Minibinder variants against a Prevotella DUF3127 domain

A tyrosine on a strand of the target sits amid this binding site, with nonpolar side chains and a few charges around it. The target is a DUF3127 domain-containing protein from an unclassified Prevotella, and the binder is a 91-residue miniprotein.

Target sequence: MKNIFRVVNQSAVVNIQRQDGTQTQKCQLVMQEMGGKYENCFVATLLGNLAQMKLAQNDLVYAVLRFTARDYNGQTYMDCMVQDIVKLTEGSIF

Starting binder: GEIKVSFKKIDEILEKKKELRRRFPGKIILHELRVPPDPETGEHILLVKTTIPLEEFIKEGVSLFKGFKVILVYEDENNPSAPPVIMRLYN

Computed backbone of the complex, before any changes:
């Protein structure tokens, strides 16, 4: 899924350990899809280098999302991952 | 307001980012795109935040973003307390 989103919130960045023992970074990005009848809101995960992007409330992004389903403790969850992202900024600043 | 940007143009940035990631594994590569483009030239300002060594990016990386006004924000992995180097690049 590819669209422009408005950032609602970015969580703090945490360090997490991969299965191979290496460290990576993670944060969650809450964002509202631009356009559409219902203006969907997503919680998406930023991993690794993408977690270092600094995003504030009302920032605009173009994001590529991947959705997966997983089972945990007898319940099914949907995970939303950011595959890639570009921050969009208005103006000809520099 | 309306966001005047081509999704095709942004997808081109992301394809070039994949090529940079392949050539420079383990490096930070983040993009910020200024919108709308310059109405006279059609060019966007593209900010590239990276830990790719400066001389390597100038030599092999900047040409991938032909058609953009590239601003490099270089961060030295070996001196993270140093302020980033900000440069306008011509391509």
């Amino acid at each position: 899924m590819k669209n422009i989103f408005r950032v609602v919130n970015q969580s703090a960045v945490v360090n997490i350990q991969r299965q191979d023992g290496t460290q990576t970074q993670k944060c969650q990005l809450v964002m509202q899809e631009m356009g559409g009848k219902y203006e969907n809101c997503f919680v998406a995960t930023l991993l690794g280098n993408l977690a270092q992007m600094k995003l504030a409330q009302n920032d605009l992004v173009y994001a590529v999302l991947r959705f997966t389903a997983r089972d945990y403790n007898g319940q099914t969850y949907m995970d939303c991952m950011v595959q890639d992202i570009v921050k969009l900024t208005e103006g000809s600043i520099f | 307001g309306e966001i005047k940007v081509s999704f095709k143009k942004i997808d081109e940035i992301l394809e070039k980012k994949k090529e940079l990631r392949r050539r420079f594994p383990g490096k930070i590569i983040l993009h910020e795109l200024r919108v709308p483009p310059d109405p006279e030239t059609g060019e966007h300002i593209l900010l590239v935040k990276t830990t790719i060594p400066l001389e390597e990016f100038i030599k092999e990386g900047v040409s991938l973003f032909k058609g953009f006004k590239v601003i490099l924000v270089y961060e030295d992995e070996n001196n993270p307390s140093a302020p980033p180097v900000i440069m306008r690049l011509y391509n």

All structures and binding outcomes here are computational estimates, and none has been measured.

In the starting model, the binder's first helix lays F7, I10 and L14 against that tyrosine, target Y62. On the same helix, D11 forms a salt bridge with target K2, while K17 and R21 pair with target D84. The binder's first strand runs alongside the target's, with H31, L33 and V35 making backbone hydrogen bonds to target K87, T89 and G91. Mutations are always in the binder, and each variant is compared with the parent, the best design up to that point.

1. G67K sends computed binding sharply down, and no reliable bound pose emerges. G67 lies in a binder loop and has no steady contact with the target, so the contacts do not explain the drop. Glycine can adopt backbone angles that are unfavorable for lysine, and the loop may need that freedom. The starting design remains the parent.

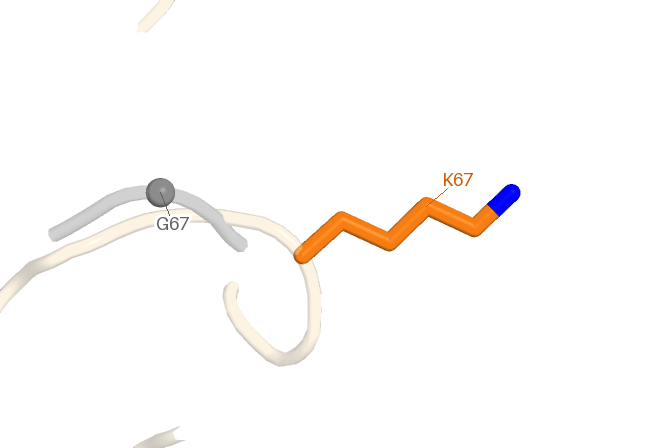
G67K laid onto the parent's pose, with the old side chain gray and the new one orange; target residues, blue in these close-ups, are too distant to be drawn. The close-ups each come from a single predicted structure, whose polar contacts are dashed; the description keeps to bonds found in a majority of the models.

2. H31I improves predicted binding. On the binder's first strand, the histidine packs against target V86 and shares a backbone hydrogen bond with target K87. Isoleucine keeps that bond but loses the V86 contact, while binder I10 reaches target L88 and binder K17 gains a hydrogen bond to the backbone of target I85. Isoleucine branches at its beta carbon and favors strands, so it may help by steadying the paired segment. This variant becomes the parent.

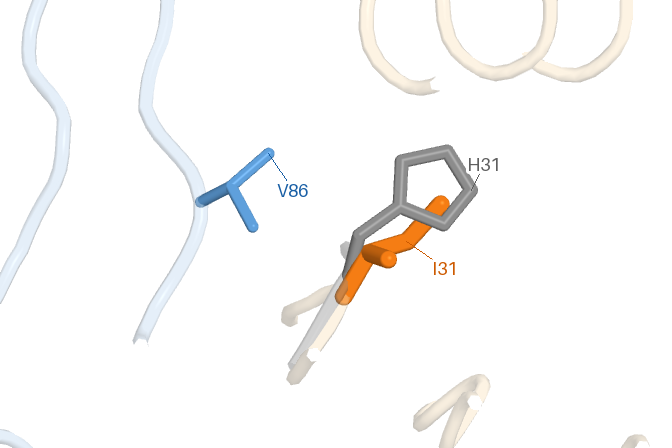
H31I beside target V86.

3. With K17Y and E32D, computed binding falls steeply. K17, on the first helix, packs against target D84, forms a salt bridge with it and bonds to the target I85 backbone. Tyrosine holds none of these contacts. On the strand, the shorter D32 still touches target K87 and hydrogen-bonds to target T89, though it stops packing against T89. The lost charge pair seems the likelier cause, but the mutations are not tested separately. Neither is kept.

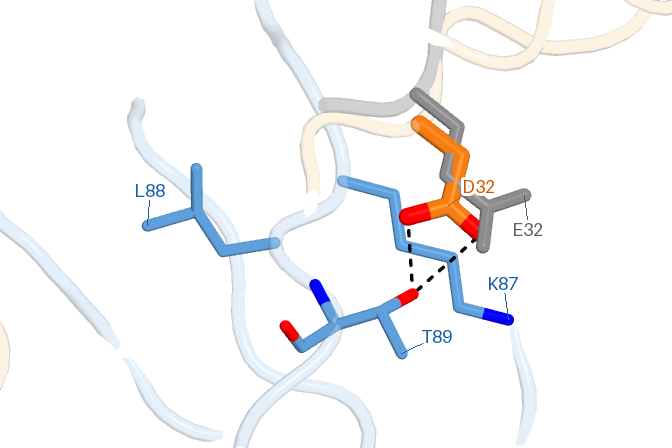
E32D with target K87, L88 and T89.

4. D11F with I29H greatly reduces predicted binding. Phenylalanine on the helix packs against target Y62, but gives up the aspartate's hydrogen bond to that tyrosine and its salt bridge to target K2. On the strand, H29 packs against and hydrogen-bonds to target Q52, which isoleucine only grazes. The new contacts may be a poor trade for an acid suited to both neighbors, although the histidine could carry its own cost. The parent stays.

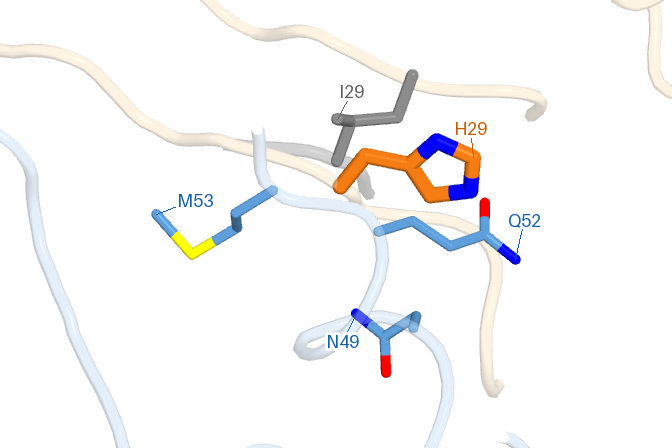
I29H near target N49, Q52 and M53.

5. F7K and K17A together bring a large drop in computed binding. In the first helix, F7 packs against target I4 and Y62, and lysine retains only Y62. Alanine at 17 is short and uncharged, and all of that position's contacts with target D84 and I85 disappear. As in variant 3, a steep fall accompanies the removal of K17, which suggests that it matters without isolating it. Both mutations are discarded.

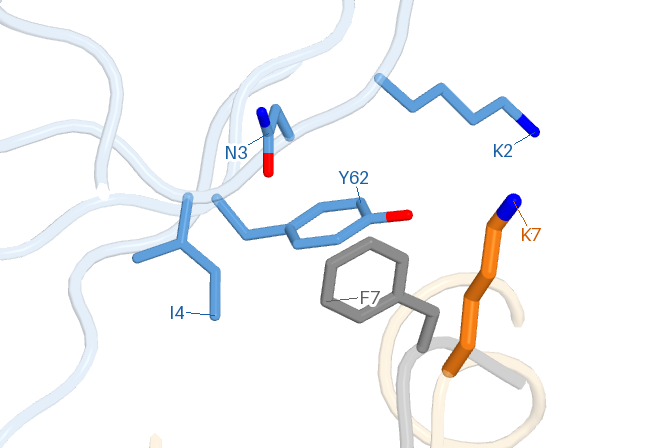
F7K with target K2, N3, I4 and Y62.

6. I45K leaves predicted binding far lower, with no dependable pose for the complex. I45, on the binder's second strand, packs against target I93 and F94 at the end of the target chain. A charged amine is a poor partner for these nonpolar groups, and it might also disturb the binder's own fold. Without a trustworthy model, both explanations remain guesses. I45 is retained.

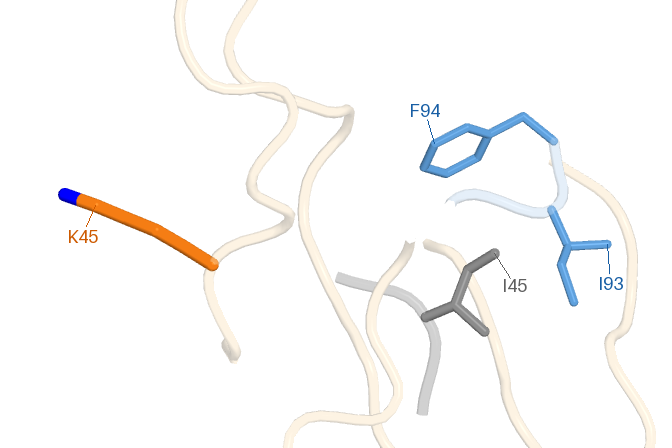
I45K laid onto the parent's pose, beside target I93 and F94.

7. I3Q with L30N lowers computed binding. I3, in the binder's opening loop, packs against target L60, whereas glutamine finds no steady partner. On the first strand, L30 touches target M53 and K87, and the smaller asparagine keeps only M53. Both mutations put a polar amide where hydrocarbon meets the target, so either could be responsible. The parent is unchanged.

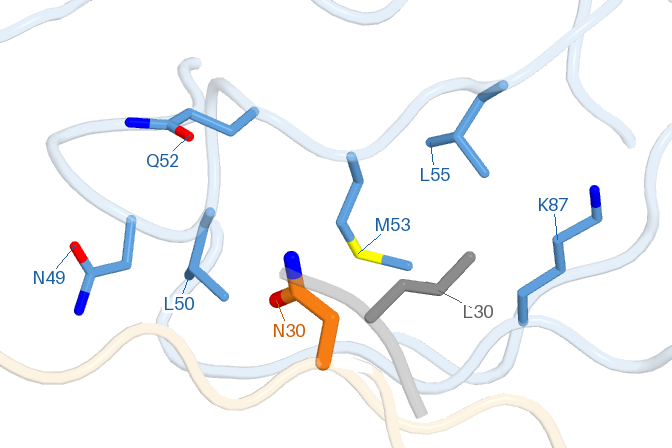
L30N among target N49, L50, Q52, M53, L55 and K87.

8. Predicted binding is reduced by K17E with R21A. Both helix positions form salt bridges with target D84 in the parent. Now E17 places a negative charge near that acid, and A21 has no steady contact. Binder K18 picks up a salt bridge to D84, which may explain why the loss is milder than in variants 3 and 5, though the accompanying mutations also differ. The pair is not kept.

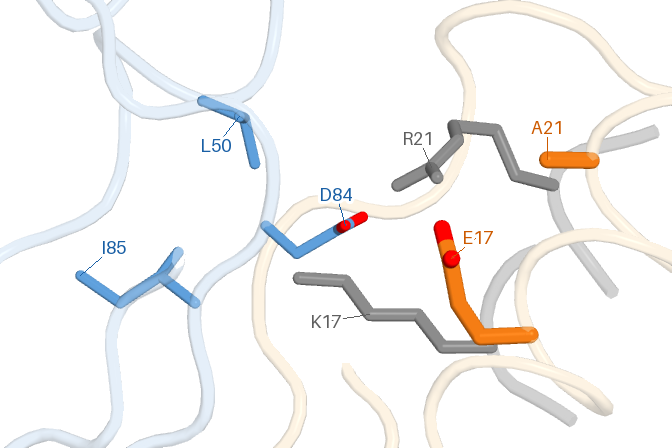
K17E and R21A with target L50, D84 and I85.

9. F7S with I10V leaves computed binding about level. Serine merely brushes target Y62, where phenylalanine packs against both it and target I4. One helical turn along, valine keeps the isoleucine's contacts with target Y62 and V86 but no longer reaches target L88. This part of the helix appears to tolerate smaller side chains. With no gain, the parent stands.

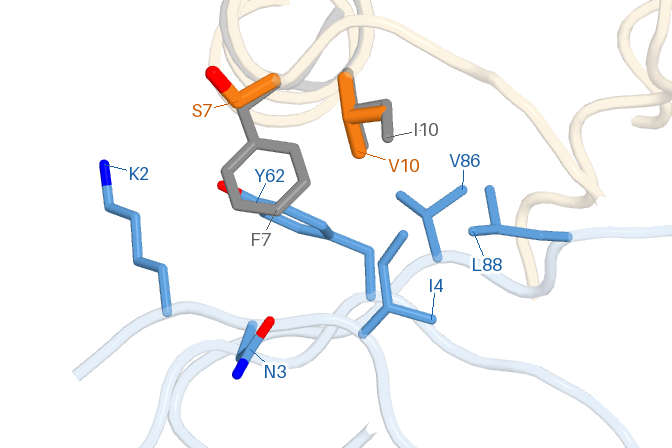
F7S and I10V facing target K2, N3, I4, Y62, V86 and L88.

10. F7R makes no appreciable difference to predicted binding. Arginine still packs against target Y62, and it exchanges the contact with target I4 for a hydrogen bond to target N3. Position 7 therefore seems to need no aromatic ring and can accept a positive charge, which points further toward K17A as the problem in variant 5. F7 stays.

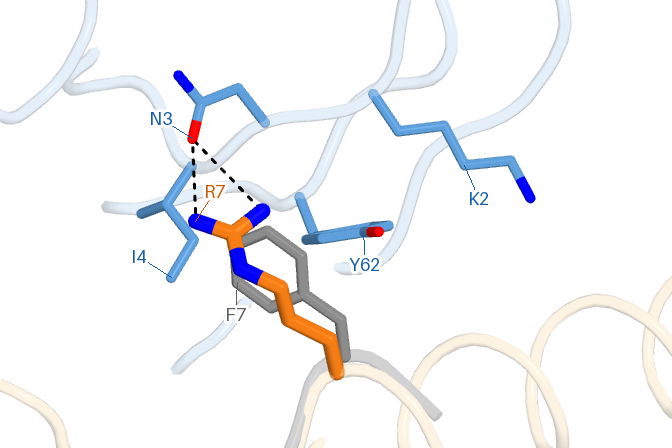
F7R with target K2, N3, I4 and Y62.

11. Computed binding goes down with D11L and L30Y. Leucine at 11 loses the salt bridge to target K2 and the hydrogen bond to target Y62, and scarcely meets either residue. Tyrosine at 30 keeps target M53, lets go of target K87, and adds packing against target N49 and Q52 along with hydrogen bonding to the backbone there. As in variant 4, new contacts elsewhere may fail to repay the loss of D11, though neither mutation is isolated. Both are dropped.

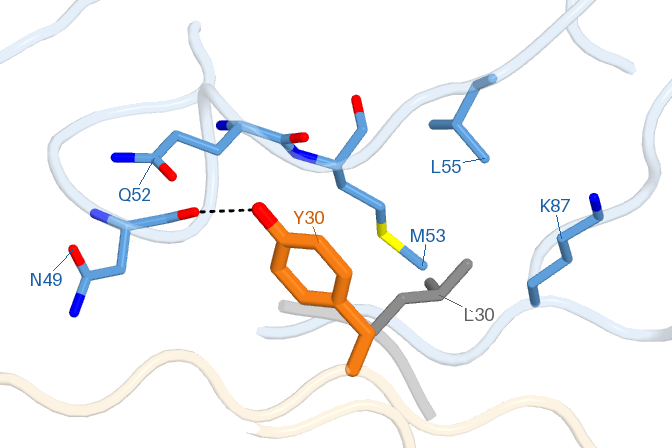
L30Y with target N49, Q52, M53, L55 and K87.

12. K18Y reduces predicted binding. The lysine, on the first helix, only skims target D84, and the tyrosine has no steady contact. Farther away, binder E32 and R34 gain packing against target F94 while binder D38 loses it. These contacts offer no clear explanation for the decline, and the parent keeps K18.

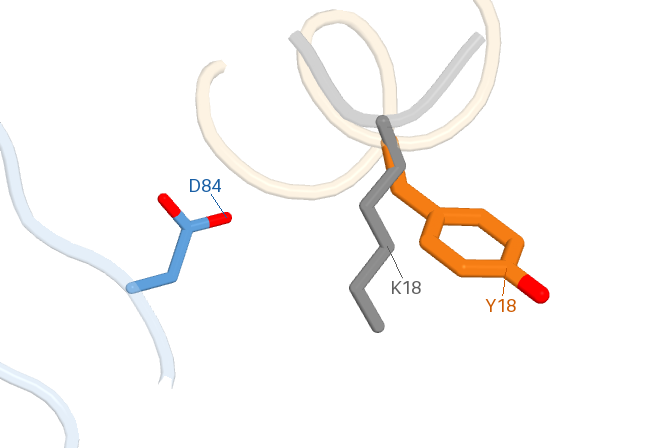
K18Y near target D84.

13. D38E leaves predicted binding essentially unchanged. The aspartate, in a binder loop, packs against target F94. The longer glutamate loses that contact, while binder I71 gains one with the same ring. The D38 contact appears dispensable, perhaps because other residues can cover F94. The mutation is not carried forward.

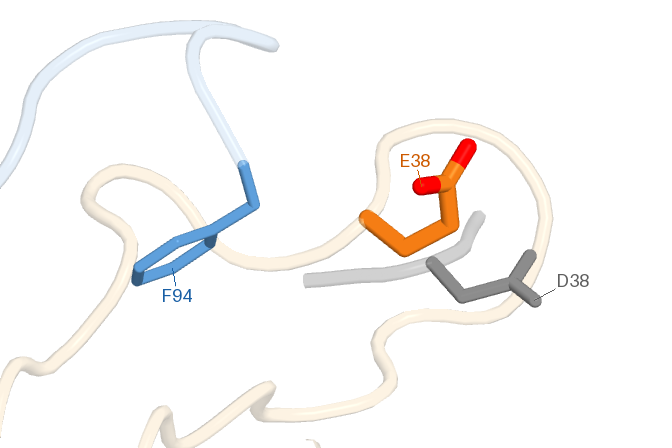
D38E near target F94.

14. L14M takes computed binding down. From the middle of the first helix, leucine packs against target Y62, D84, I85 and V86, and methionine touches the same residues. The difference may lie in the quality of the fit, since a branched leucine fills space differently from a slender, flexible methionine and has less freedom to lose on binding. L14 is retained.

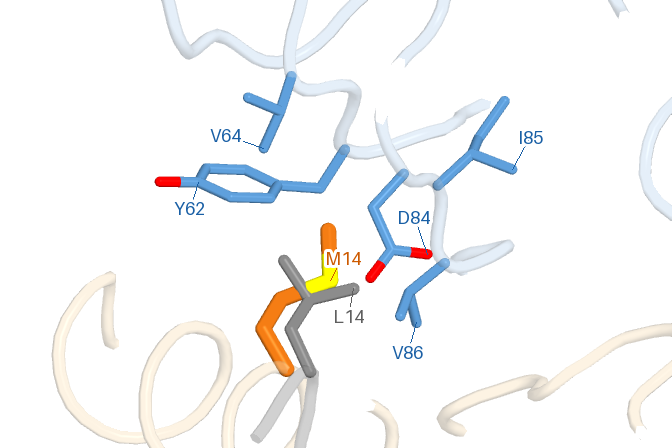
L14M against target Y62, V64, D84, I85 and V86.

15. With E2R and F7H, computed binding holds roughly steady. Position 2, in the opening loop, hardly touches target E90 as either glutamate or arginine, so reversing the charge creates no salt bridge. Histidine at 7 packs against target Y62 but loses target I4, again suggesting a permissive position. The parent carries on.

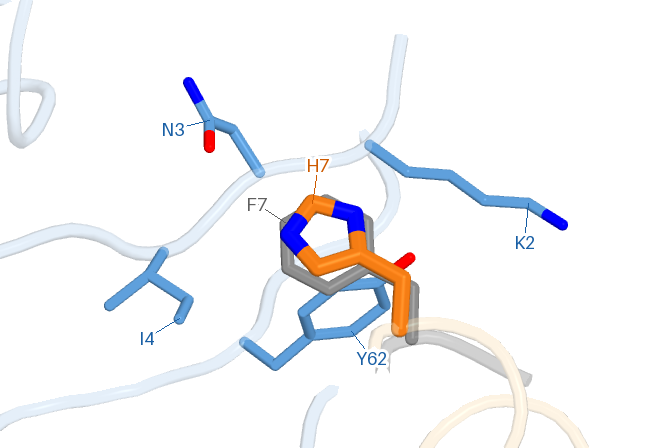
F7H with target K2, N3, I4 and Y62.

16. E2Q with L14V cuts predicted binding sharply. Glutamine at 2 loses only a glancing contact with target E90. Valine at 14 still meets target Y62 and D84 but falls short of target I85 and V86, and it is also less suited to a helix than leucine. Given variants 14 and 15, L14V is the likelier cause, though it is not tested alone. Neither mutation is kept.

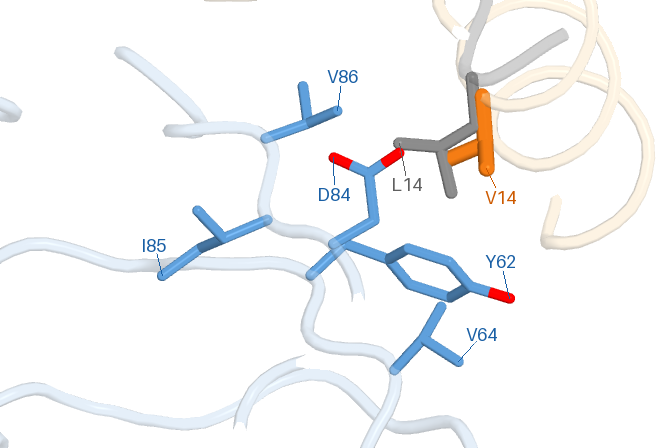
L14V with target Y62, V64, D84, I85 and V86.

17. I3L with I28S raises computed binding. In the opening loop, leucine keeps the contact with target L60 and adds target I4. In the loop before the first strand, serine packs against target N49, which isoleucine barely reaches. Binder L30 gains target L50 and Q52, and binder I31 gains target V86, although the I10 contact with target L88 and the K17 bond to the target I85 backbone are lost. Better nonpolar packing at 3 and a small polar residue beside N49 could each help, and the credit cannot be divided. This variant becomes the parent.

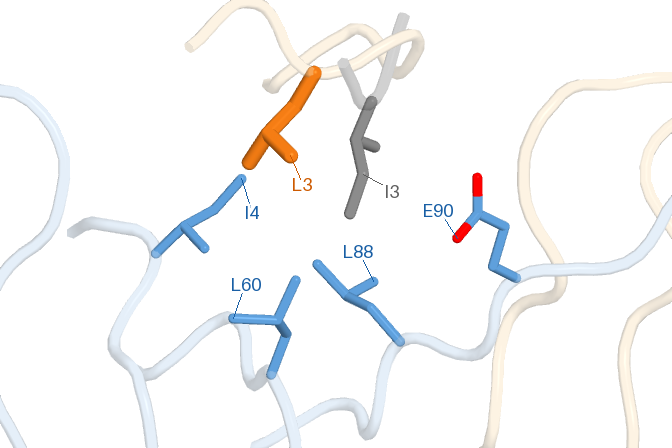
I3L among target I4, L60, L88 and E90.

18. K18E with R34L leaves predicted binding much as it is. Helix position 18 has no steady target contact with either charge. On the first strand, R34 packs against target G91, whereas leucine packs against target T89 and I93. Binder D38 and P39 meanwhile lose target F94, so gains and losses may cancel. The parent is retained.

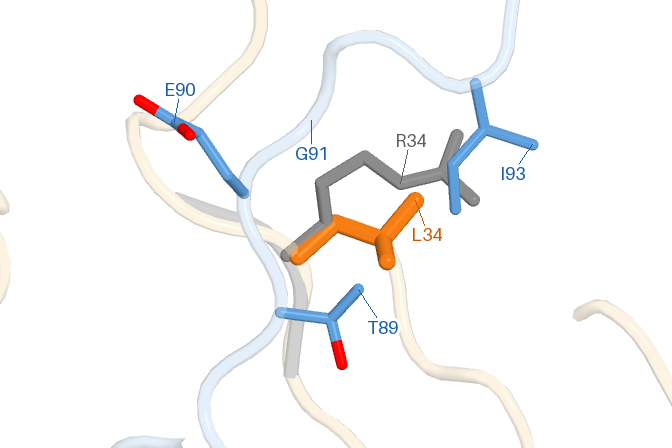
R34L with target T89, E90, G91 and I93.

The best design is variant 17, which carries I3L, I28S and H31I. Its predicted binding is far better than that of the starting design, and its interface is modelled with confidence.

Final binder: GELKVSFKKIDEILEKKKELRRRFPGKSILIELRVPPDPETGEHILLVKTTIPLEEFIKEGVSLFKGFKVILVYEDENNPSAPPVIMRLYN

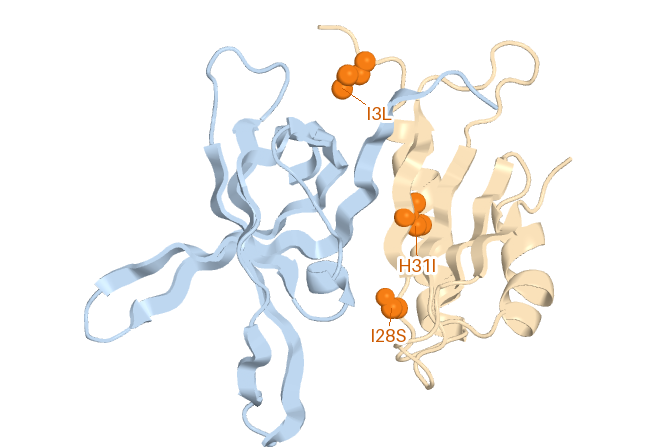
The final complex, with the target pale blue, the binder pale orange and the side chains that differ from the start as orange spheres.

The predictions favor a binder that pairs a strand with the target and lays a helix beside it. Binder positions 31, 33 and 35 supply backbone hydrogen bonds to target K87, T89 and G91, and isoleucine is preferred over histidine at 31. On the helix, leucine is favored at 14, against target Y62 and V86. Charges appear best kept complementary, with aspartate at 11 for target K2 and Y62, and lysine at 17 and arginine at 21 for target D84, although that evidence comes from paired mutations.

Around the edges, the models favor nonpolar side chains at 3 for target I4 and L60, at 30 for target L50 and M53, and at 45 for target F94. Leucine at 3 and serine at 28, beside target N49, are favored as a pair. Position 7 accepts varied side chains, and the changes tried at 2, 10, 34 and 38 can be tolerated. The predictions argue against removing the helix's charge pairs, putting methionine or valine at 14 or tyrosine at 18, and introducing lysine at 45 or in place of the loop glycine at 67.